Tuning an antibody against a small Ambispora protein

The surface this antibody covers is mostly helical, with a short loop and a mix of greasy, polar and positively charged side chains. It belongs to 1969_t:CDS:1 from Ambispora, and the sequence here may be just one domain of that protein.

Target: MSHLRPNIQKRPFTENEKRAIISMYLRYGPSWTLIASNLPGRSALMVKNFWYNMDERVRIRVKMSIARLI

Starting antibody Fv: VH: QVQLQESGPGLVKPSQTLSLTCTVSGYSISNQYVWNWIRQHPGKGLEWIGYILSEGRTSYNPSLKSRVTISRDTSKNQFSLKLSSVTAADTAVYYCARERLYLQYWGQGTLVTVSS VL: DVVMTQSPLSLPVTLGQPASISCRSSQSLEDIVGFNTLEWFQQRPGQSPRLLIYGGSSRASGVPDRFSGSGSGTDFTLKISRVEAEDVGVYYCYQSLLSISTFGQGTKLEIK

Predicted structure:
């Protein structure tokens, strides 16, 4: 057990996880704890960091999809 | 087992406020879920009213938004619907439902009749 | 507002025969990452609605495999391969693309 150092390195989000984060953001907005609760093994901080570290063009497209509904 | 139960007056007079409560058992309303109200008017089918997130943010059907308030009471494990200025058109069966990505758990529904 | 239009609104079917219900949305329900934000519900007489299909095509837990969903974008179909007596009820499509959701009008399935 002690030789199995917990994997404290943040593993990259899978493509499915990335898509799920974006889809949930489109519906719920920046509810990081809600979004993370649907992603096993992921914290709200990890999800928030993913959102703010993603390509700015992608973030803009997501925000514009929301803004079309005013 | 998660269970949702609607409660409130079955008869409401026109121009008054319809007030319903959904009592949640087997699960904490403070957990990260989305709490919905849906109604079913005879002859029209299902109509989404709105939701409240566990952190208190809401989204409402635009056709009802001016008259609707959804709120929560975490100490009682309940969330509630208020619909003001009701008319006969608001007669419906009202459902509460829990959403985790989709609307999987529904209450049994409660009929509210708006009549003089 | 996203308008959801079902057809037919009334669907009489002979036991053991297939049934097909169409749902059309006024705008694409495919979000920017390709997920179809379309669900199907069944409501048997006197009961609360029951989730059948999510994501346009994925069956919910406990739903028989005679139910299938297909389609994408603006056009979706629910199929029942062999209608059974217990399938009588009203079927609804439902969209959750953004923060505001809408139901279709419902399709009443009856055994003739």
């Amino acid at each position: 057990m002690s030789h199995l150092r917990p994997n404290i390195q943040k593993r990259p989000f899978t493509e499915n996880e990335k898509r799920a984060i974006i889809s949930m953001y489109l519906r719920y907005g920046p509810s990081w704890t809600l979004i993370a609760s649907n992603l096993p093994g992921r914290s709200a901080l990890m999800v928030k960091n993913f959102w703010y570290n993603m390509d700015e063009r992608v973030r803009i497209r997501v925000k514009m999809s929301i803004a079309r509904l005013i | 087992q998660v269970q949702l139960q609607e409660s409130g007056p079955g008869l409401v007079k026109p121009s008054q406020t319809l007030s319903l409560t959904c009592t949640v058992s087997g699960y904490s309303i403070s957990n990260q879920y989305v709490w919905n109200w849906i109604r079913q008017h005879p002859g029209k089918g299902l109509e989404w009213i709105g939701y409240i997130l566990s952190e208190g943010r809401t989204s409402y059907n635009p056709s009802l938004k001016s008259r609707v308030t959804i709120s929560r009471d975490t100490s009682k494990n309940q969330f509630s619907l208020k619909l003001s200025s009701v008319t006969a058109a608001d007669t419906a069966v009202y459902y509460c439902a829990r959403e985790r990505l989709y609307l999987q758990y529904w209450g049994q529904g409660t009929l509210v009749t708006v009549s003089s | 507002d996203v308008v959801m239009t079902q057809s037919p609104l009334s669907l009489p079917v002979t036991l053991g025969q297939p049934a097909s219900i169409s749902c059309r949305s006024s705008q694409s329900l495919e979000d920017i990452v390709g997920f179809n934000t379309l669900e199907w519900f069944q409501q048997r007489p006197g009961q609360s609605p029951r989730l059948l299909i999510y994501g346009g095509s994925s069956r919910a837990s406990g739903v028989p495999d005679r139910f299938s969903g297909s389609g994408s974008g603006t056009d979706f179909t629910l199929k029942i391969s062999r209608v059974e007596a217990e399938d009588v009820g009203v079927y609804y499509c439902y969209q959750s693309l953004l923060s505001i959701s809408t139901f279709g009008q419902g399709t009443k399935l009856e055994i003739k």

All structures and outcomes below are computed predictions, judged at the interface, and none is measured. Antibody residues carry H: or L: for the heavy or light chain, while target residues have no prefix. Numbering is sequential along each chain. Each variant is made from, and compared with, the baseline: the best design so far.

1. What does H:Q32R/H:Q104R/L:L29V do to the starting design? Prediction: it ranks worse. H:Gln32, in CDR-H1, lies against Thr33, Leu34 and Ser37 and hydrogen-bonds to Thr33 and Ser37, while the other two positions have no consistent target contact. The variant cannot be placed reliably, so no single substitution can be blamed.

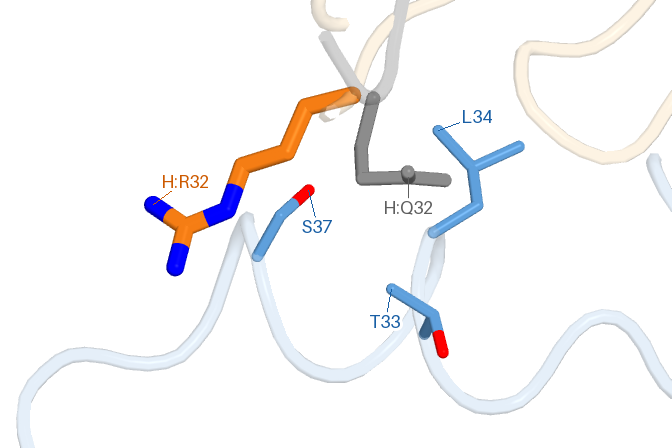
H:Q32R beside Thr33, Leu34 and Ser37, with the old side chain gray, the new one orange and target residues blue. The close-ups each come from a single predicted structure, whose polar contacts are dashed; only those that persist from model to model count as bonds in the text.

2. How does H:Q32K/H:L53I/H:L101N fare? Prediction: computed binding goes up, and this becomes the baseline. H:Lys32 gives up Thr33 and Leu34 but keeps its backbone hydrogen bond to Ser37. In CDR-H2, H:Ile53 settles against Leu34, which leucine only grazed. In CDR-H3, H:Asn101 sits more loosely by Met24 and Asn38 than leucine did. Nearby, H:Tyr51 gains contact with Tyr28. Closer hydrophobic packing may explain the gain, though the substitutions are not tested separately.

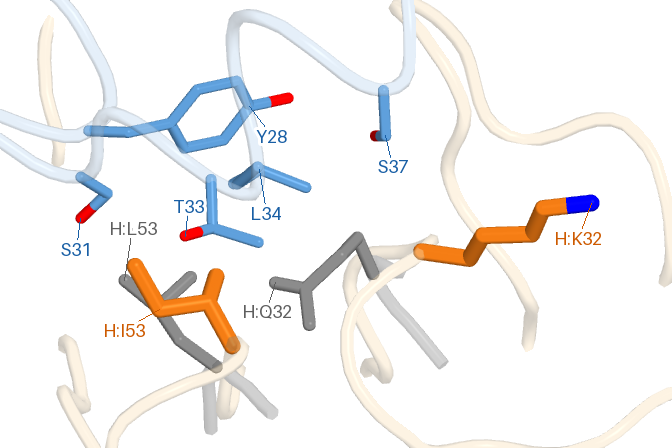
H:Q32K/H:L53I with Tyr28, Ser31, Thr33, Leu34 and Ser37.

3. What follows from H:Y51T/L:F35Y/L:L98M? Prediction: the variant ranks far worse. In the baseline, H:Tyr51 of CDR-H2 hydrogen-bonds to the Arg27 backbone and rests against Arg27 and Tyr28. L:Leu98 meets Leu26, Ile66 and Leu69, and L:Phe35 skims Ser23. Threonine probably lacks tyrosine's reach, but there is no dependable pose to confirm this.

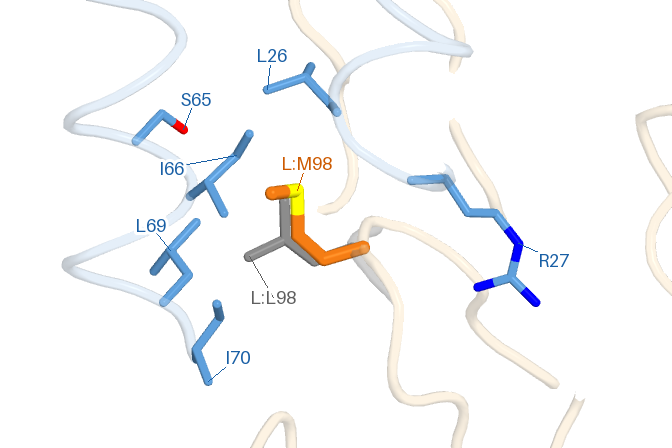
L:L98M overlaid on the earlier pose, near Leu26, Arg27, Ile66 and Leu69.

4. What about H:Y51D/H:E55L/L:I32F? Prediction: computed binding goes down sharply. Besides replacing the same tyrosine, this makes the peripheral H:Glu55 greasy and enlarges L:Ile32, which nestles against Arg61 and Val62. Lost packing or crowding could each contribute, but the new arrangement is uncertain.

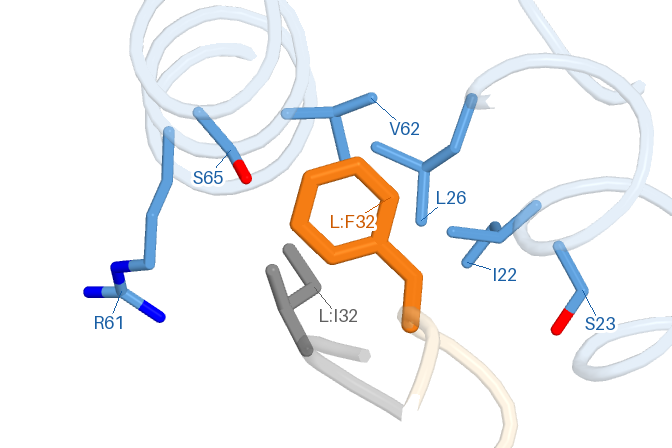
L:I32F overlaid on the earlier pose, near Ile22, Leu26, Arg61 and Val62.

5. What does H:Y51Q do alone? Prediction: it is expected to diminish binding. No reliable pose emerges. Glutamine can form hydrogen bonds but has no flat ring to lay against Arg27 and Tyr28, so this isolated change suggests that tyrosine's shape and reach matter.

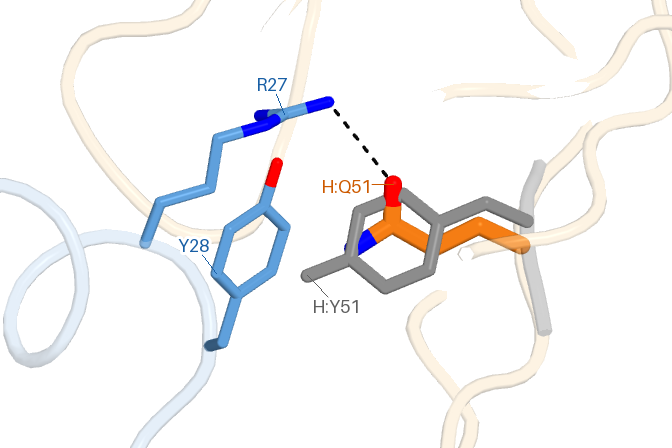
H:Y51Q beside Arg27 and Tyr28.

6. How does H:S54R compare? Prediction: it ranks worse. This CDR-H2 serine only brushes Leu34. A long, charged arginine may be hard to fit beside that hydrophobic residue, although the variant's placement is too uncertain to show it.

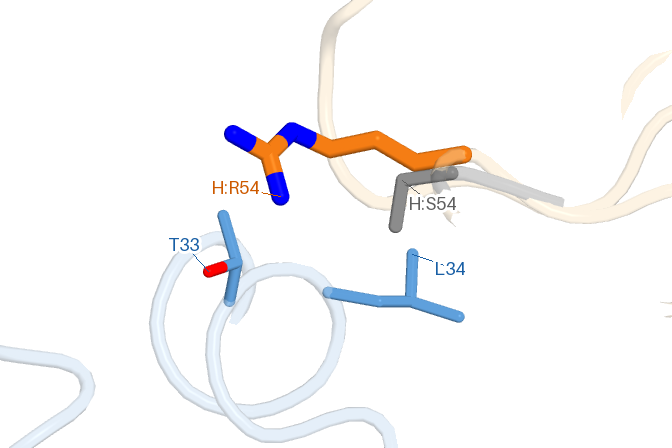
H:S54R overlaid on the earlier pose, beside Thr33 and Leu34.

7. What is the effect of L:D31T? Prediction: computed binding goes down. In CDR-L1, L:Asp31 hydrogen-bonds to Ser23 and leans on Leu26. Threonine keeps the Leu26 contact but loses the bond, and L:Leu98 slips off Ile66. The carboxylate seems the better partner for the serine hydroxyl.

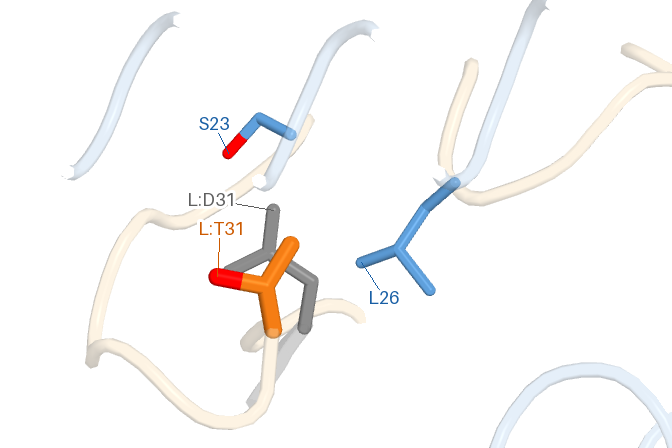
L:D31T beside Ser23 and Leu26.

8. Where does H:K32R/H:S54N/H:R57Q land? Prediction: it ranks far worse. The baseline has H:Lys32 against Ser37, H:Ser54 near Leu34, and H:Arg57 lying along Pro30 while hydrogen-bonding to Ser31. The shorter glutamine may miss that target loop, but without a trustworthy pose the cause stays open.

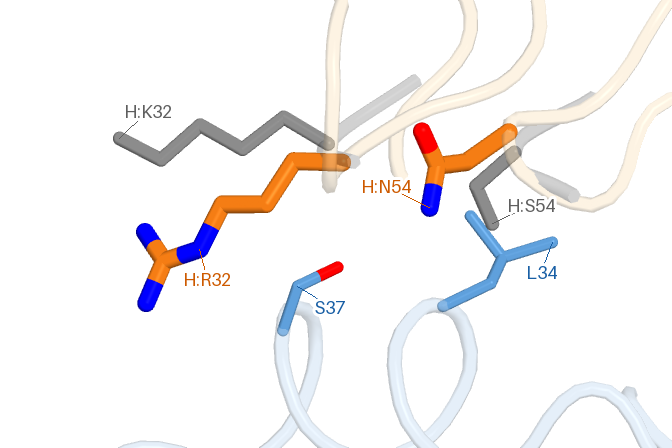
H:K32R/H:S54N with Leu34 and Ser37.

9. What happens with L:F35N? Prediction: it is expected to boost binding, and it joins the baseline. The CDR-L1 phenylalanine hardly engages Ser23, whereas asparagine hydrogen-bonds to it. L:Ile32 also picks up contact with Ile22. Together with variant 7, this suggests that Ser23 rewards well-placed polar partners.

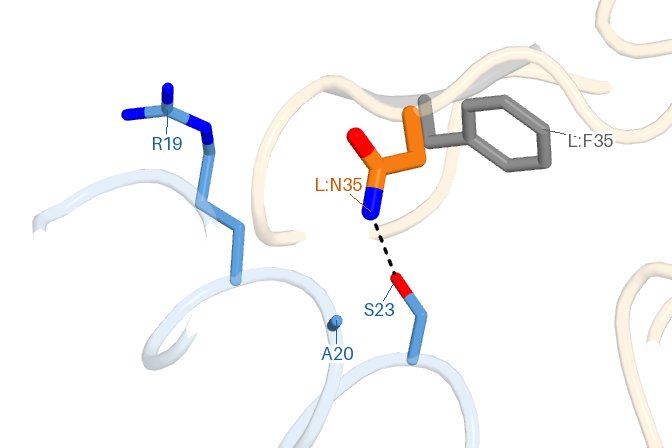
L:F35N with Arg19, Ala20 and Ser23.

10. How does L:S96E fare? Prediction: it is modelled as severely damaging. L:Ser96, in CDR-L3, sits against Arg27. Glutamate might seem a natural partner for arginine, yet the variant finds no convincing pose. Perhaps there is room here only for a small side chain.

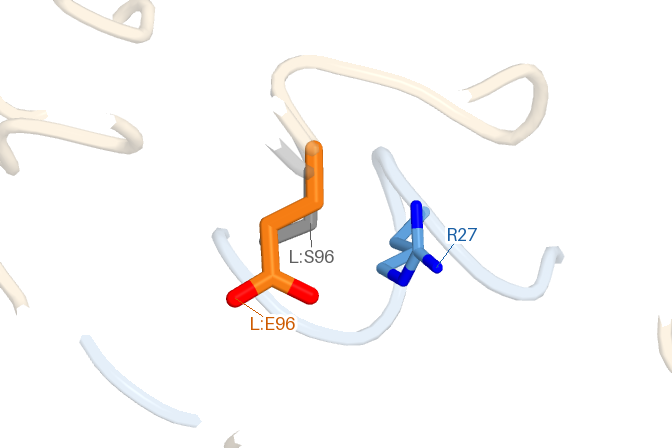
L:S96E beside Arg27.

11. What does L:T37R do? Prediction: it ranks better and is carried forward. The CDR-L1 threonine has no lasting target contact. Arginine brings a positive charge close to Arg27, which would ordinarily repel it, and L:Ile32 loses Ile22. These contacts do not explain the improvement.

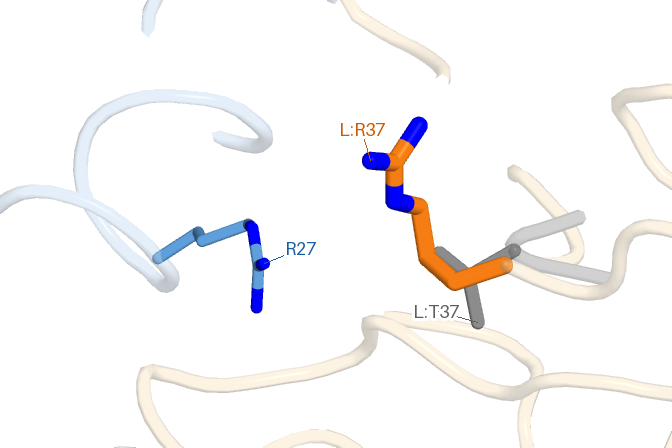
L:T37R beside Arg27.

12. What comes of L:L98K? Prediction: computed binding goes down. This CDR-L3 position keeps its backbone hydrogen bond to Arg27 and its contact with Ile66, but trades Leu26 for Ser65, whose backbone accepts a hydrogen bond from lysine. L:Ile32 also exchanges Arg61 for Ile22. The new bond apparently cannot make up for putting a charge on a greasy patch.

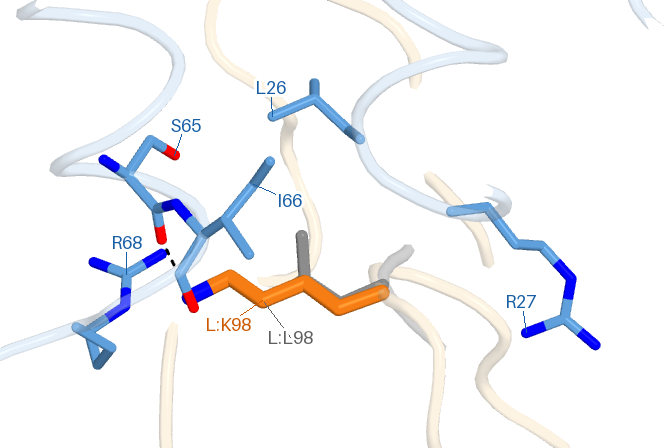
L:L98K with Leu26, Arg27, Ser65 and Ile66.

13. What is the effect of L:E30V? Prediction: it is tolerated, ranking about the same, and the baseline stays. Neither side chain at this CDR-L1 position engages the target steadily. A new hydrogen bond from H:Glu55 to the Leu34 backbone brings no evident benefit.

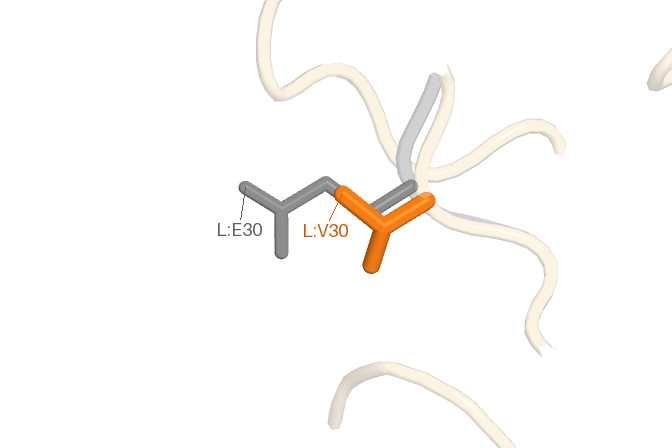
L:E30V, with no target residue near enough to draw.

14. How does H:V34A/H:L103D/H:Q104R/L:L98V compare? Prediction: the set is advantageous in the model and becomes the baseline. In CDR-H1, the smaller H:Ala34 keeps Tyr28 but releases Leu34. L:Val98 retains the backbone bond to Arg27 and moves from Leu26 and Ile66 to Leu69. In CDR-H3, neither replaced residue had steady contact; H:Asp103 still has none, and H:Arg104 adds another positive charge near Arg27. Around them, H:Asn31 gains a backbone-to-backbone hydrogen bond with Leu34 and H:Ile53 reaches Tyr28 and Ser31, while H:Tyr51 loses its packing and H:Glu55 a bond to Thr33. The heavy chain may be settling into a better fit, but no one substitution can take the credit.

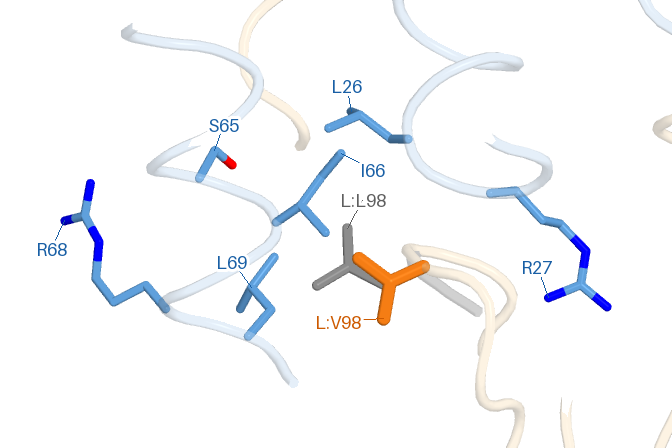
L:L98V with Leu26, Arg27, Ile66 and Leu69.

15. What does L:E30V do on this baseline? Prediction: computed binding is essentially unchanged, and the substitution is not kept. Again neither residue holds a target contact, which probably explains the indifference.

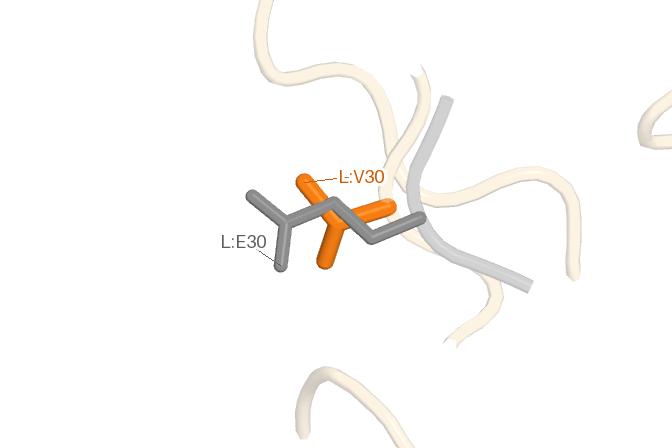
L:E30V, with no target residue within drawing range.

16. What happens with L:S101D? Prediction: it is expected to diminish binding greatly. The CDR-L3 serine hydrogen-bonds to Arg27. Aspartate turns that into a salt bridge, but L:Tyr94 loses its own hydrogen bond to the arginine. Disturbing this network and stripping water from a carboxylate may cost more than the charge pair returns.

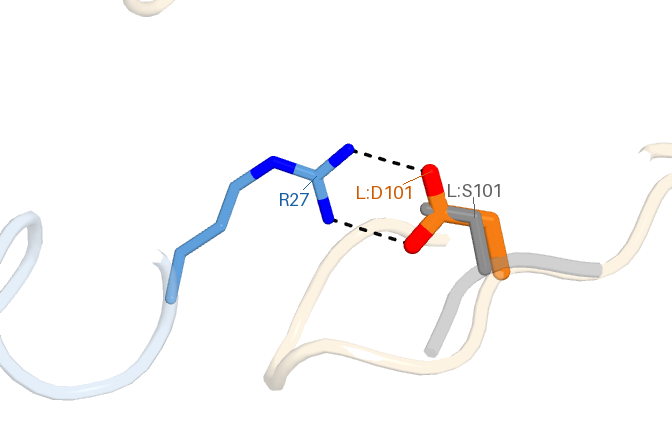
L:S101D beside Arg27.

17. Where does H:I53N/L:Q27F/L:S99G land? Prediction: it ranks far worse. The pose shifts, and H:Asn53 bonds to the Leu26 backbone in place of isoleucine's contacts with Tyr28, Ser31 and Leu34. L:Phe27 loses glutamine's contact with Leu69, while L:Gly99 stays marginal, like the serine before it. H:Asn31 and H:Lys32 lose their backbone bonds, though H:Tyr33 and H:Tyr51 gain some packing. Removing the hydrophobic isoleucine is a plausible cause, but it is not tested alone.

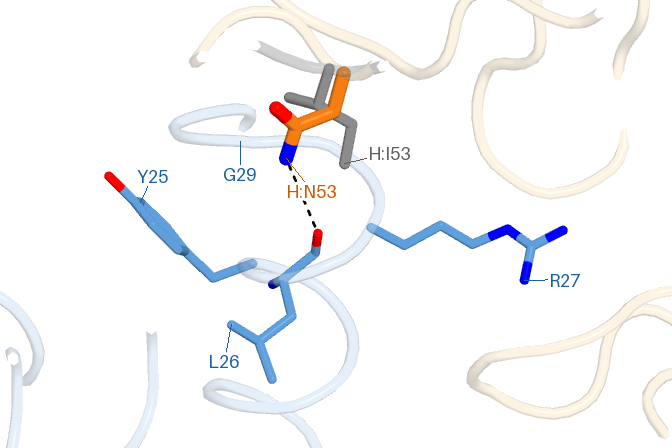
H:I53N near Tyr25, Leu26, Arg27 and Gly29, with the old binder overlaid on the new pose.

The best design overall is variant 14, which ranks far better than the start and has a confidently predicted interface. It carries H:Q32K/H:V34A/H:L53I/H:L101N/H:L103D/H:Q104R and L:F35N/L:T37R/L:L98V.

Final design: VH: QVQLQESGPGLVKPSQTLSLTCTVSGYSISNKYAWNWIRQHPGKGLEWIGYIISEGRTSYNPSLKSRVTISRDTSKNQFSLKLSSVTAADTAVYYCARERNYDRYWGQGTLVTVSS VL: DVVMTQSPLSLPVTLGQPASISCRSSQSLEDIVGNNRLEWFQQRPGQSPRLLIYGGSSRASGVPDRFSGSGSGTDFTLKISRVEAEDVGVYYCYQSLVSISTFGQGTKLEIK

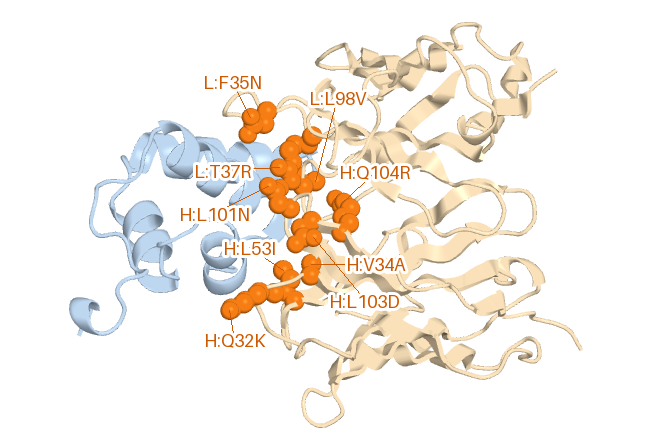
The whole final complex, with the target pale blue, the binder pale orange and side chains that differ from the start as orange spheres.

What does this target want from a binder? The predictions favor a polar network centered on Arg27 and Tyr28. H:Glu99 forms a salt bridge with the first and a hydrogen bond with the second. The neutral hydroxyls of L:Tyr94 and L:Ser101 also bond to Arg27, the small L:Ser96 fits beside it, and H:Tyr51 reaches its backbone.

Around that center, they favor hydrophobic side chains on the greasy patches: H:Ile53 at Tyr28 and Leu34, L:Val98 at Leu69, L:Ile32 at Val62 and L:Val33 at Ile22. The target's serines take hydrogen-bonding partners, with L:Asp31 and L:Asn35 at Ser23, H:Arg57 at Ser31, and H:Arg100 and the H:Lys32 backbone at Ser37.

The predictions argue against replacing H:Tyr51 or L:Asp31, and against a long, positively charged side chain in place of H:Ser54 or L:Val98. They also warn against designing by charge alone: swapping either L:Ser96 or L:Ser101 for an acid beside Arg27 ranks far worse, while L:Arg37 ranks better despite its like charge.